A phenylalanine, the second of two adjacent on a strand, stands out in this site on the target, an Fe2OG dioxygenase domain-containing protein from Boreoeutheria. The starting design, a 92-residue minibinder, rests its second helix against that ring and pairs its third strand with a target strand. Every structure and binding outcome described here is computed, not measured.

Target sequence: HRDVRQKVQLAIAQAFGISASSLYLTKPTFFSRINSTEARTAHDEYWHAHVDKVTYGSFDYTSLLYLSDYLDDFGGGRFVFMEEGANKTVEPRAGRVSFFTSGSENLHRVERVHWGTRYAVTIAFTCNPDHSIADPAFT

Starting binder: EEEIEIVLGGDDDFYVRIRIFRFKGEDGKEAYRVIIDFNKEPFKEVLKKEFDPENDELSNEEELELINEVLAVFEELFDESNELLSEEEEEQ

Structure prediction before any mutation:
Amino acid sequence: HRDVRQKVQLAIAQAFGISASSLYLTKPTFFSRINSTEARTAHDEYWHAHVDKVTYGSFDYTSLLYLSDYLDDFGGGRFVFMEEGANKTVEPRAGRVSFFTSGSENLHRVERVHWGTRYAVTIAFTCNPDHSIADPAFT
Amino acid sequence: EEEIEIVLGGDDDFYVRIRIFRFKGEDGKEAYRVIIDFNKEPFKEVLKKEFDPENDELSNEEELELINEVLAVFEELFDESNELLSEEEEEQ
Repeated sequence: HRDVRQKVQLAIAQAFGISASSLYLTKPTFFSRINSTEARTAHDEYWHAHVDKVTYGSFDYTSLLYLSDYLDDFGGGRFVFMEEGANKTVEPRAGRVSFFTSGSENLHRVERVHWGTRYAVTIAFTCNPDHSIADPAFT
Repeated sequence: EEEIEIVLGGDDDFYVRIRIFRFKGEDGKEAYRVIIDFNKEPFKEVLKKEFDPENDELSNEEELELINEVLAVFEELFDESNELLSEEEEEQ
């Protein structure tokens, strides 16, 4: 697991022109499953716009690995970057990874899922070693 | 907004597409989005293997096993991608 995370960090650092040693894993990797009946909590509804740094505190970079396909496996559920002018969408696709900076520049939401089930894995990183973890909080 | 695209492999057996978007956020600071597409079949096979379509609930242990298998597939594809990137750098 550590080797996979290090290689992701290196690839992202090369793509963004930052040092891989400045990224630390934060928050555990977690699996996300969303279907049309998922609205159990009144406080944390996924279709509201949010900033990951605000919501999670420690995130500086967010990655999402999608495991299911928009329109083939579920309807709705696109990832939407909220921008002045026109929003920009990422259509989930099995094997697609989206990686982005976690600040207010990437305010986003996930559209409501209307049918089927949307699956994804979230992996987050921080530049602050005080928020770092050595491994995911799973075994 | 600047878009950079890198494609590796390019046949039906192995494919990686990396799209990089760099732009300025509200305070003039740089912001980034990267989209990486790998072959979908290995990930679909992990989900299908680990998930009973008639029973959508996963225990914590089953969820952890699913995550670990997904990460293993990602690592294999990522290693192959890095080998191709290294070869291109040497040739260029």

The phenylalanine is target Phe31. Target residues are always marked as such, and all others are the binder's. Each step mutates the template, the best design so far.

## Step 1

What does Phe38→Asn/Lys40→Tyr do to predicted binding?

Result: The variant is a poorer predicted binder and is set aside. On strand 3, Asn38 still contacts target Gly95 but lacks the ring's packing against target Val97. On helix 1, Tyr40 gives up a salt bridge to target Asp69. Either loss could be responsible.

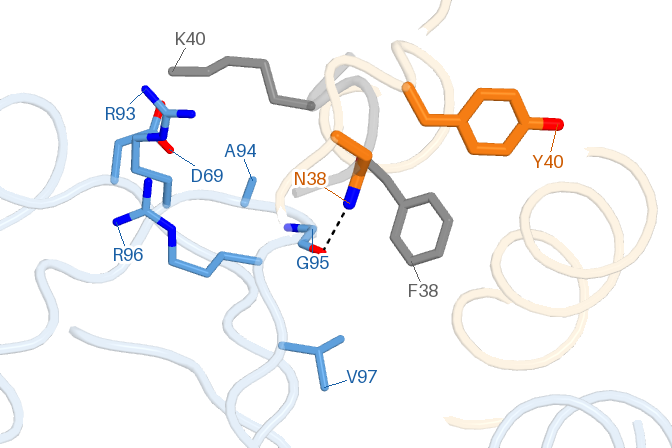
Phe38→Asn/Lys40→Tyr, with old side chains gray, new ones orange, and target residues, including Asp69, Gly95 and Val97, blue. In every panel, a dashed line is a polar contact in that particular model; the text goes by what most predictions agree on, which may be fewer bonds.

## Step 2

How does Lys44→Leu/Leu71→Ile fare?

Result: The predicted effect is negative, so the template stands. Uncharged Leu44 cannot keep helix 1's salt bridges to target Asp69 and Asp73. On helix 2, residue 71 moves from target Phe138 to target Leu25 and Pro136, and the binder settles differently.

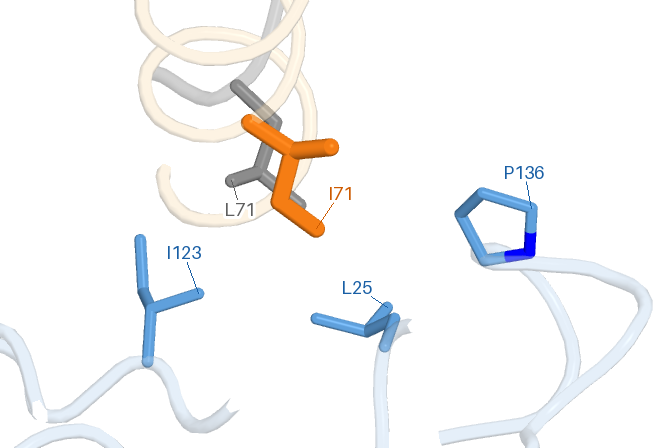
Leu71→Ile near target Leu25, Ile123 and Pro136, with the old binder overlaid on the new pose.

## Step 3

What follows from Asn82→Ile/Ser86→Lys?

Result: This design is predicted to bind better and becomes the template. Neither helix 2 position holds a lasting contact with the target, before or after. Leu58 newly meets target Phe31, but the contacts offer no direct explanation.

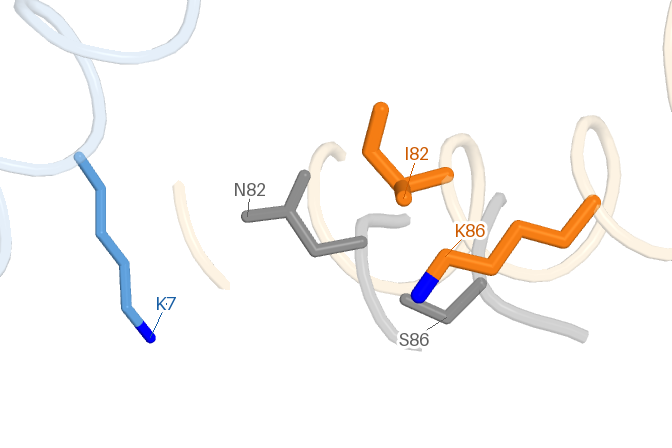
Asn82→Ile/Ser86→Lys, shown with target Lys7.

## Step 4

How does Tyr32→Arg/Lys44→Arg compare with the template?

Result: The pair is predicted to be beneficial and is carried forward. On strand 3, Arg32 stays against target Phe16 and trades backbone hydrogen bonds with target Thr101 and Asn106 for bonds to the backbone of target Ala15 and Phe16. Arginine plausibly suits the carbonyls at this helix end. Arg44 preserves the lysine's salt bridges, and neither mutation can be credited alone.

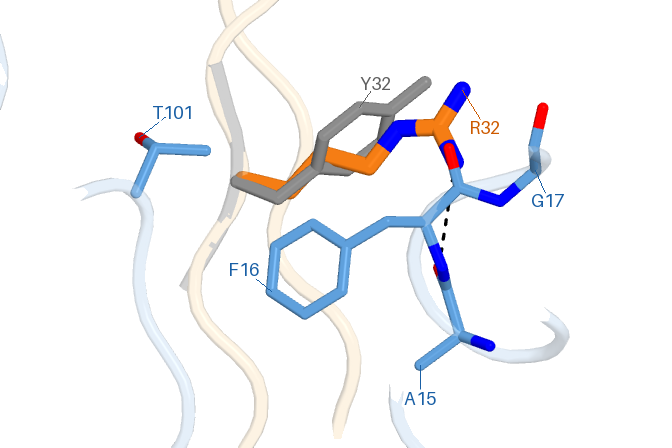
Tyr32→Arg beside target Ala15, Phe16 and Thr101.

## Step 5

What is the predicted effect of Arg17→Glu/Lys40→Met?

Result: It is strongly negative, and both are dropped. Met40 touches target Gly95 but forfeits the salt bridge to target Asp69, as Tyr40 does, suggesting that a positive charge matters here. Residue 17, on strand 2, has no stable target contact, though its charge reversal may contribute.

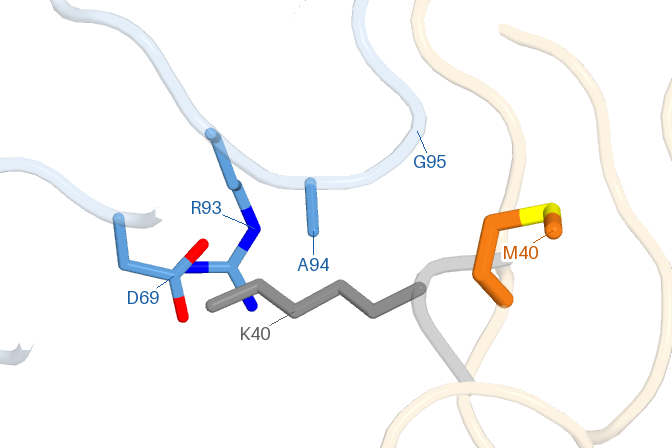
Lys40→Met with target Asp69, Arg93, Ala94 and Gly95.

## Step 6

Does Arg32→Ala/Phe38→Lys change the prediction?

Result: The variant is predicted to bind worse and is not kept. Ala32 regains backbone bonds to target Thr101 and Asn106 but cannot make the arginine's side-chain bonds. Lys38, like Asn38, loses the packing on target Val97, which probably prefers a hydrophobic partner.

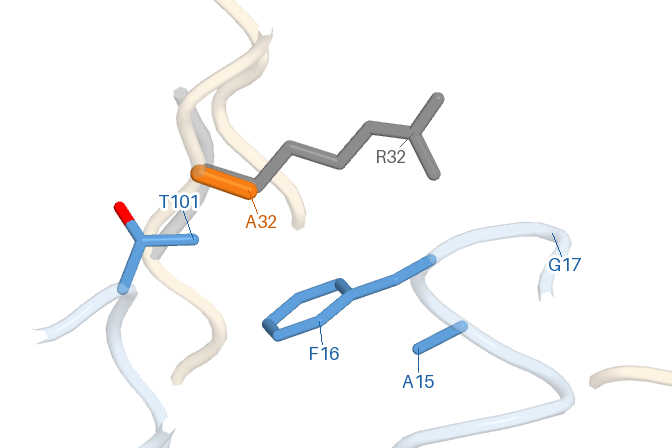
Arg32→Ala next to target Ala15, Phe16 and Thr101.

## Step 7

What happens with Ile36→Thr/Asp79→Ile?

Result: These mutations are predicted to be deleterious, leaving the template unchanged. Thr36 maintains strand pairing with target Val97, but the smaller, polar side chain no longer lies against target Phe99. On helix 2, Ile79 removes a salt bridge to target Lys7.

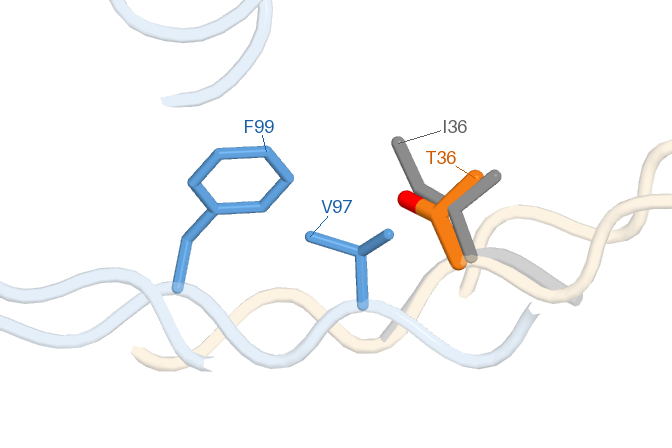
Ile36→Thr with target Val97 and Phe99.

## Step 8

Where does Asn55→Lys/Phe78→Leu leave the design?

Result: It is a poorer predicted binder, so the template stays. Phe78 spans target Lys7, Leu10 and Ala11, whereas leucine reaches only target Lys7, suggesting that this helix face suits a broad ring. Loop residue 55 loses only a glancing contact with target Arg33.

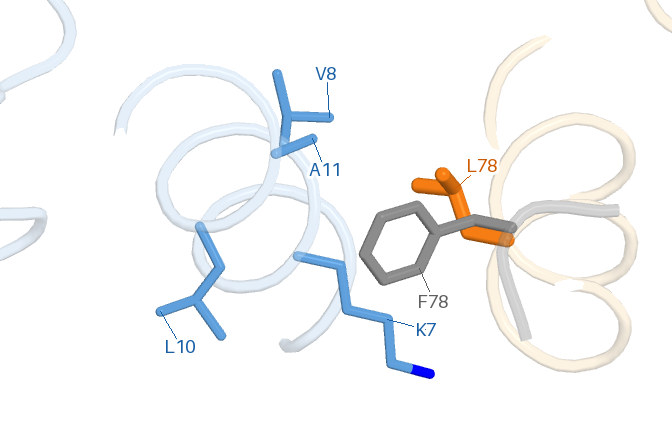
Phe78→Leu facing target Lys7, Val8, Leu10 and Ala11.

## Step 9

How does Ile6→Phe/Arg32→Tyr turn out?

Result: The design is predicted to bind far worse and is discarded. Tyr32 recovers its earlier contacts around target Thr101 at the cost of the arginine's hydrogen bonds. Phe6, on strand 1, stays off the interface, but its bulk might disturb the binder's fold, so the reversion may not be the whole cause.

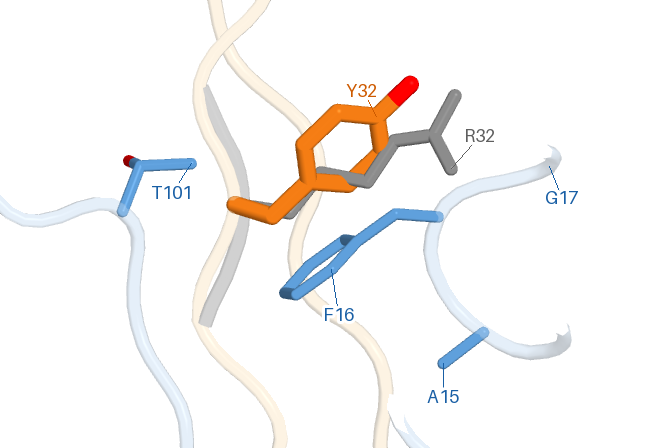
Arg32→Tyr near target Ala15, Phe16 and Thr101.

## Step 10

What comes of Leu47→Gly/Leu58→Lys?

Result: The pair is predicted to be strongly deleterious and is rejected. Leu47 covers target Leu67 and Tyr119, which glycine only grazes, and glycine may also loosen helix 1. In the loop, Lys58 abandons the leucine's contact with target Phe31, and the binder shifts on the target.

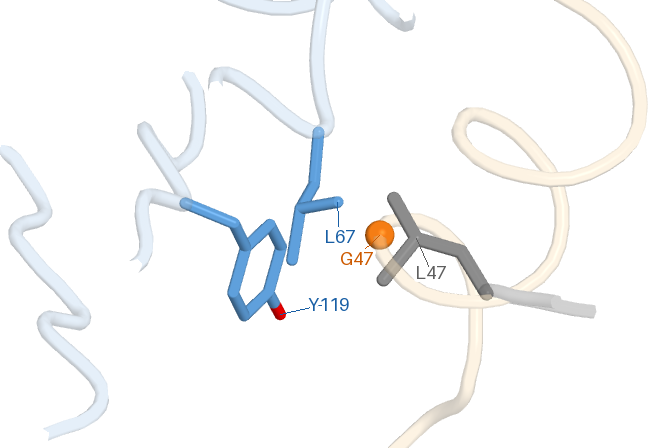
Leu47→Gly with target Leu67 and Tyr119.

## Step 11

What is predicted for Phe51→Gln/Glu89→Arg?

Result: The predicted effect is positive, and both join the template. Loop residue Phe51 has no persistent target contact by this stage, while glutamine's amide hydrogen-bonds to target Tyr119. That bond may explain the gain, although an indirect effect of residue 89, off the interface on helix 2, remains possible.

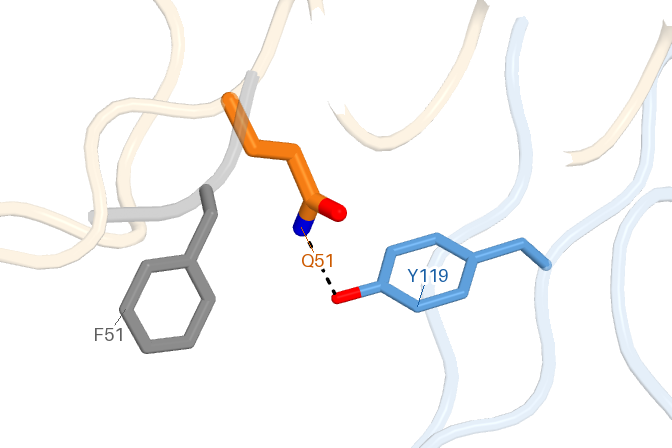
Phe51→Gln beside target Tyr119.

## Step 12

Does Glu3→Val/Leu66→Trp help, hurt or neither?

Result: The variant is predicted to bind worse and is set aside. On helix 2, Leu66 rests on target Phe31, but tryptophan lies against target Leu67 and Tyr119 instead, perhaps being too large for the original spot. Residue 3 stays clear of the target.

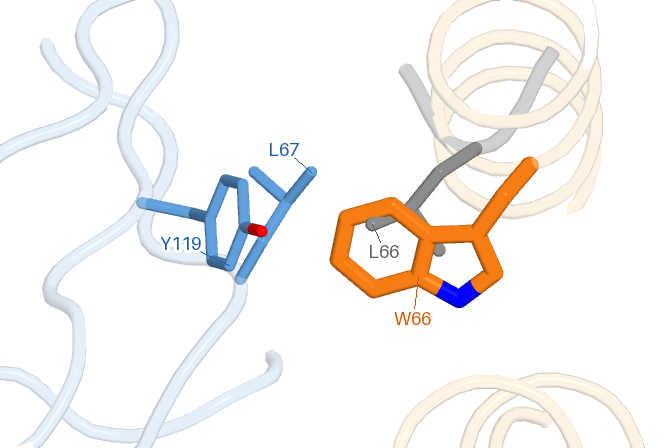
Leu66→Trp near target Leu67 and Tyr119, with the old binder superimposed on the new pose.

## Step 13

How does the design respond to Asp37→Glu/Glu63→Ile?

Result: It becomes a much poorer predicted binder, and neither mutation is kept. Glu37 retains strand 3's salt bridge to target Arg96. On helix 2, Ile63 still touches target Phe31 but cannot make the hydrogen bond to its backbone. The binder repositions, and Val34 and Ile36 lose their packing against target Phe99, so the harm may be spread across the interface.

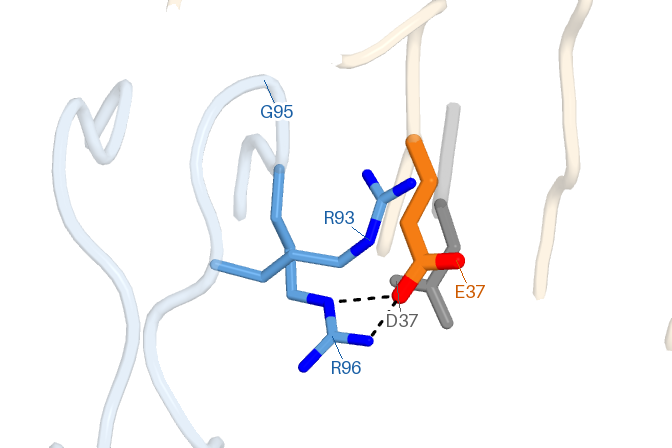
Asp37→Glu with target Arg93, Gly95 and Arg96.

## Step 14

What about Glu63→Ser/Leu64→Met?

Result: The predicted effect is negative, and the template holds. Short Ser63 loses the hydrogen bond and most of the contact with target Phe31. Met64 sits more fully against target Ala137 than leucine does, apparently without compensating.

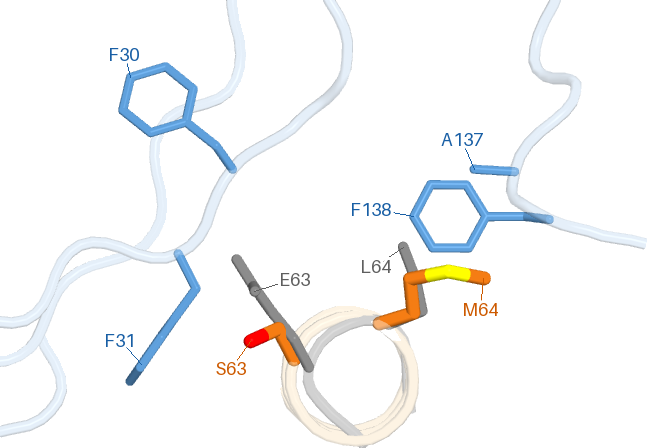
Glu63→Ser/Leu64→Met with target Phe30, Phe31, Ala137 and Phe138.

## Step 15

How does Ile67→Val/Glu75→Asp perform?

Result: The pair is predicted to be neutral and is not adopted. On helix 2, Val67 keeps target Phe31 but lets go of target Thr29, Phe30, Val121 and Phe138. Asp75 adds a salt bridge and a backbone hydrogen bond to target Lys7, so loss and gain may cancel.

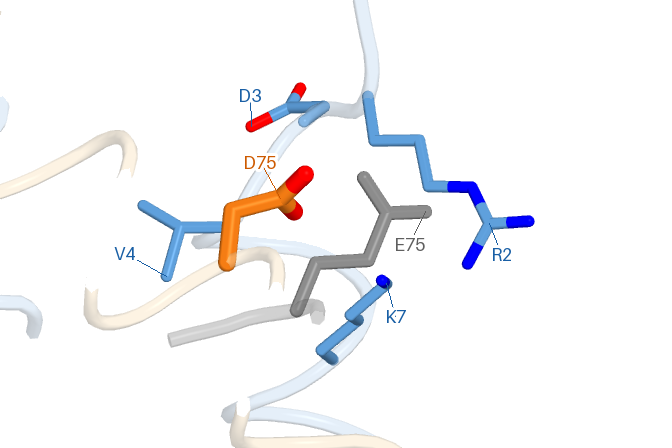
Glu75→Asp near target Asp3, Val4 and Lys7.

## Step 16

What does Ile4→Glu/Arg44→Lys bring?

Result: Predicted binding is about the same, and the template is retained. Lys44 bridges to target Asp69 and Asp73 just as arginine does, and residue 4 lies outside the interface. This hints that position 32 matters more than position 44 in step 4.

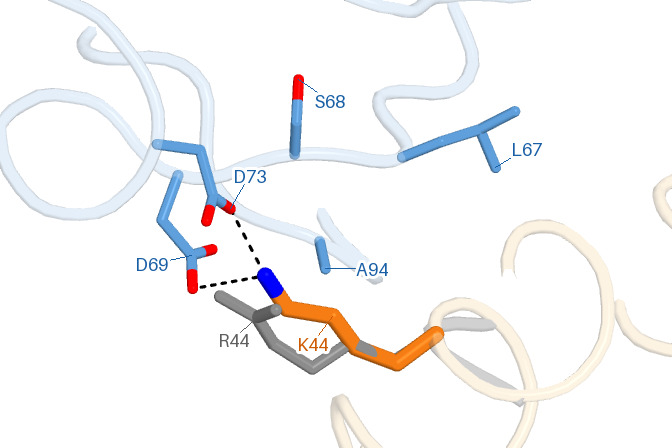
Arg44→Lys with target Asp69, Asp73 and Ala94.

## What the target wants

The best design comes from step 11 and is predicted to bind far better than the start, with a confidently modelled interface. It carries Tyr32→Arg/Lys44→Arg/Phe51→Gln/Asn82→Ile/Ser86→Lys/Glu89→Arg.

Final binder: EEEIEIVLGGDDDFYVRIRIFRFKGEDGKEARRVIIDFNKEPFREVLKKEQDPENDELSNEEELELINEVLAVFEELFDESIELLKEEREEQ

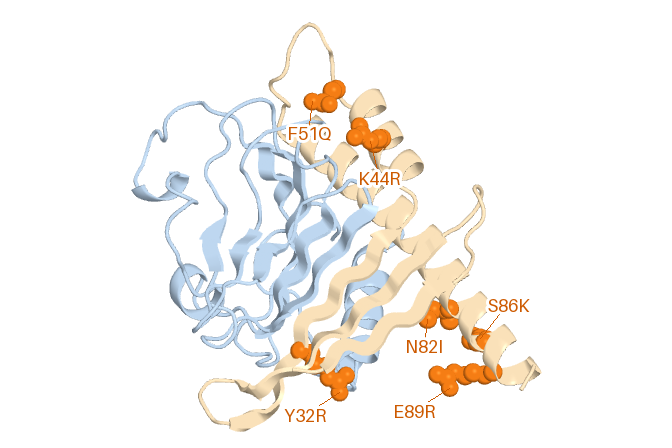
The final complex, with the target pale blue, the binder pale orange and side chains that differ from the start as orange spheres.

Because the mutations come in pairs, preferences at single positions are inferences. The predictions favor a strand that pairs with the backbone of target Gly95, Val97 and Phe99 and presents hydrophobic Val34, Ile36 and Phe38, with Arg32 reaching the nearby target helix end. On helix 1, they favor Lys40 and either lysine or arginine at 44, facing the acidic patch of target Asp69 and Asp73. Target Tyr119 is served by nonpolar Leu47 and hydrogen-bonding Gln51.

Around target Phe31, the predictions favor leucines at 58 and 66 and glutamate at 63, while valine may be tolerated in place of Ile67. Further along helix 2, Val70, Leu71, Phe74 and Phe78 supply a hydrophobic face, and acidic Asp79 pairs with target Lys7. The changes to avoid are removing the charges at 40, 44 or 79, putting smaller or polar side chains at 36, 38, 47, 58 or 78, giving up the hydrogen bond at 63, and placing a bulky ring at 66.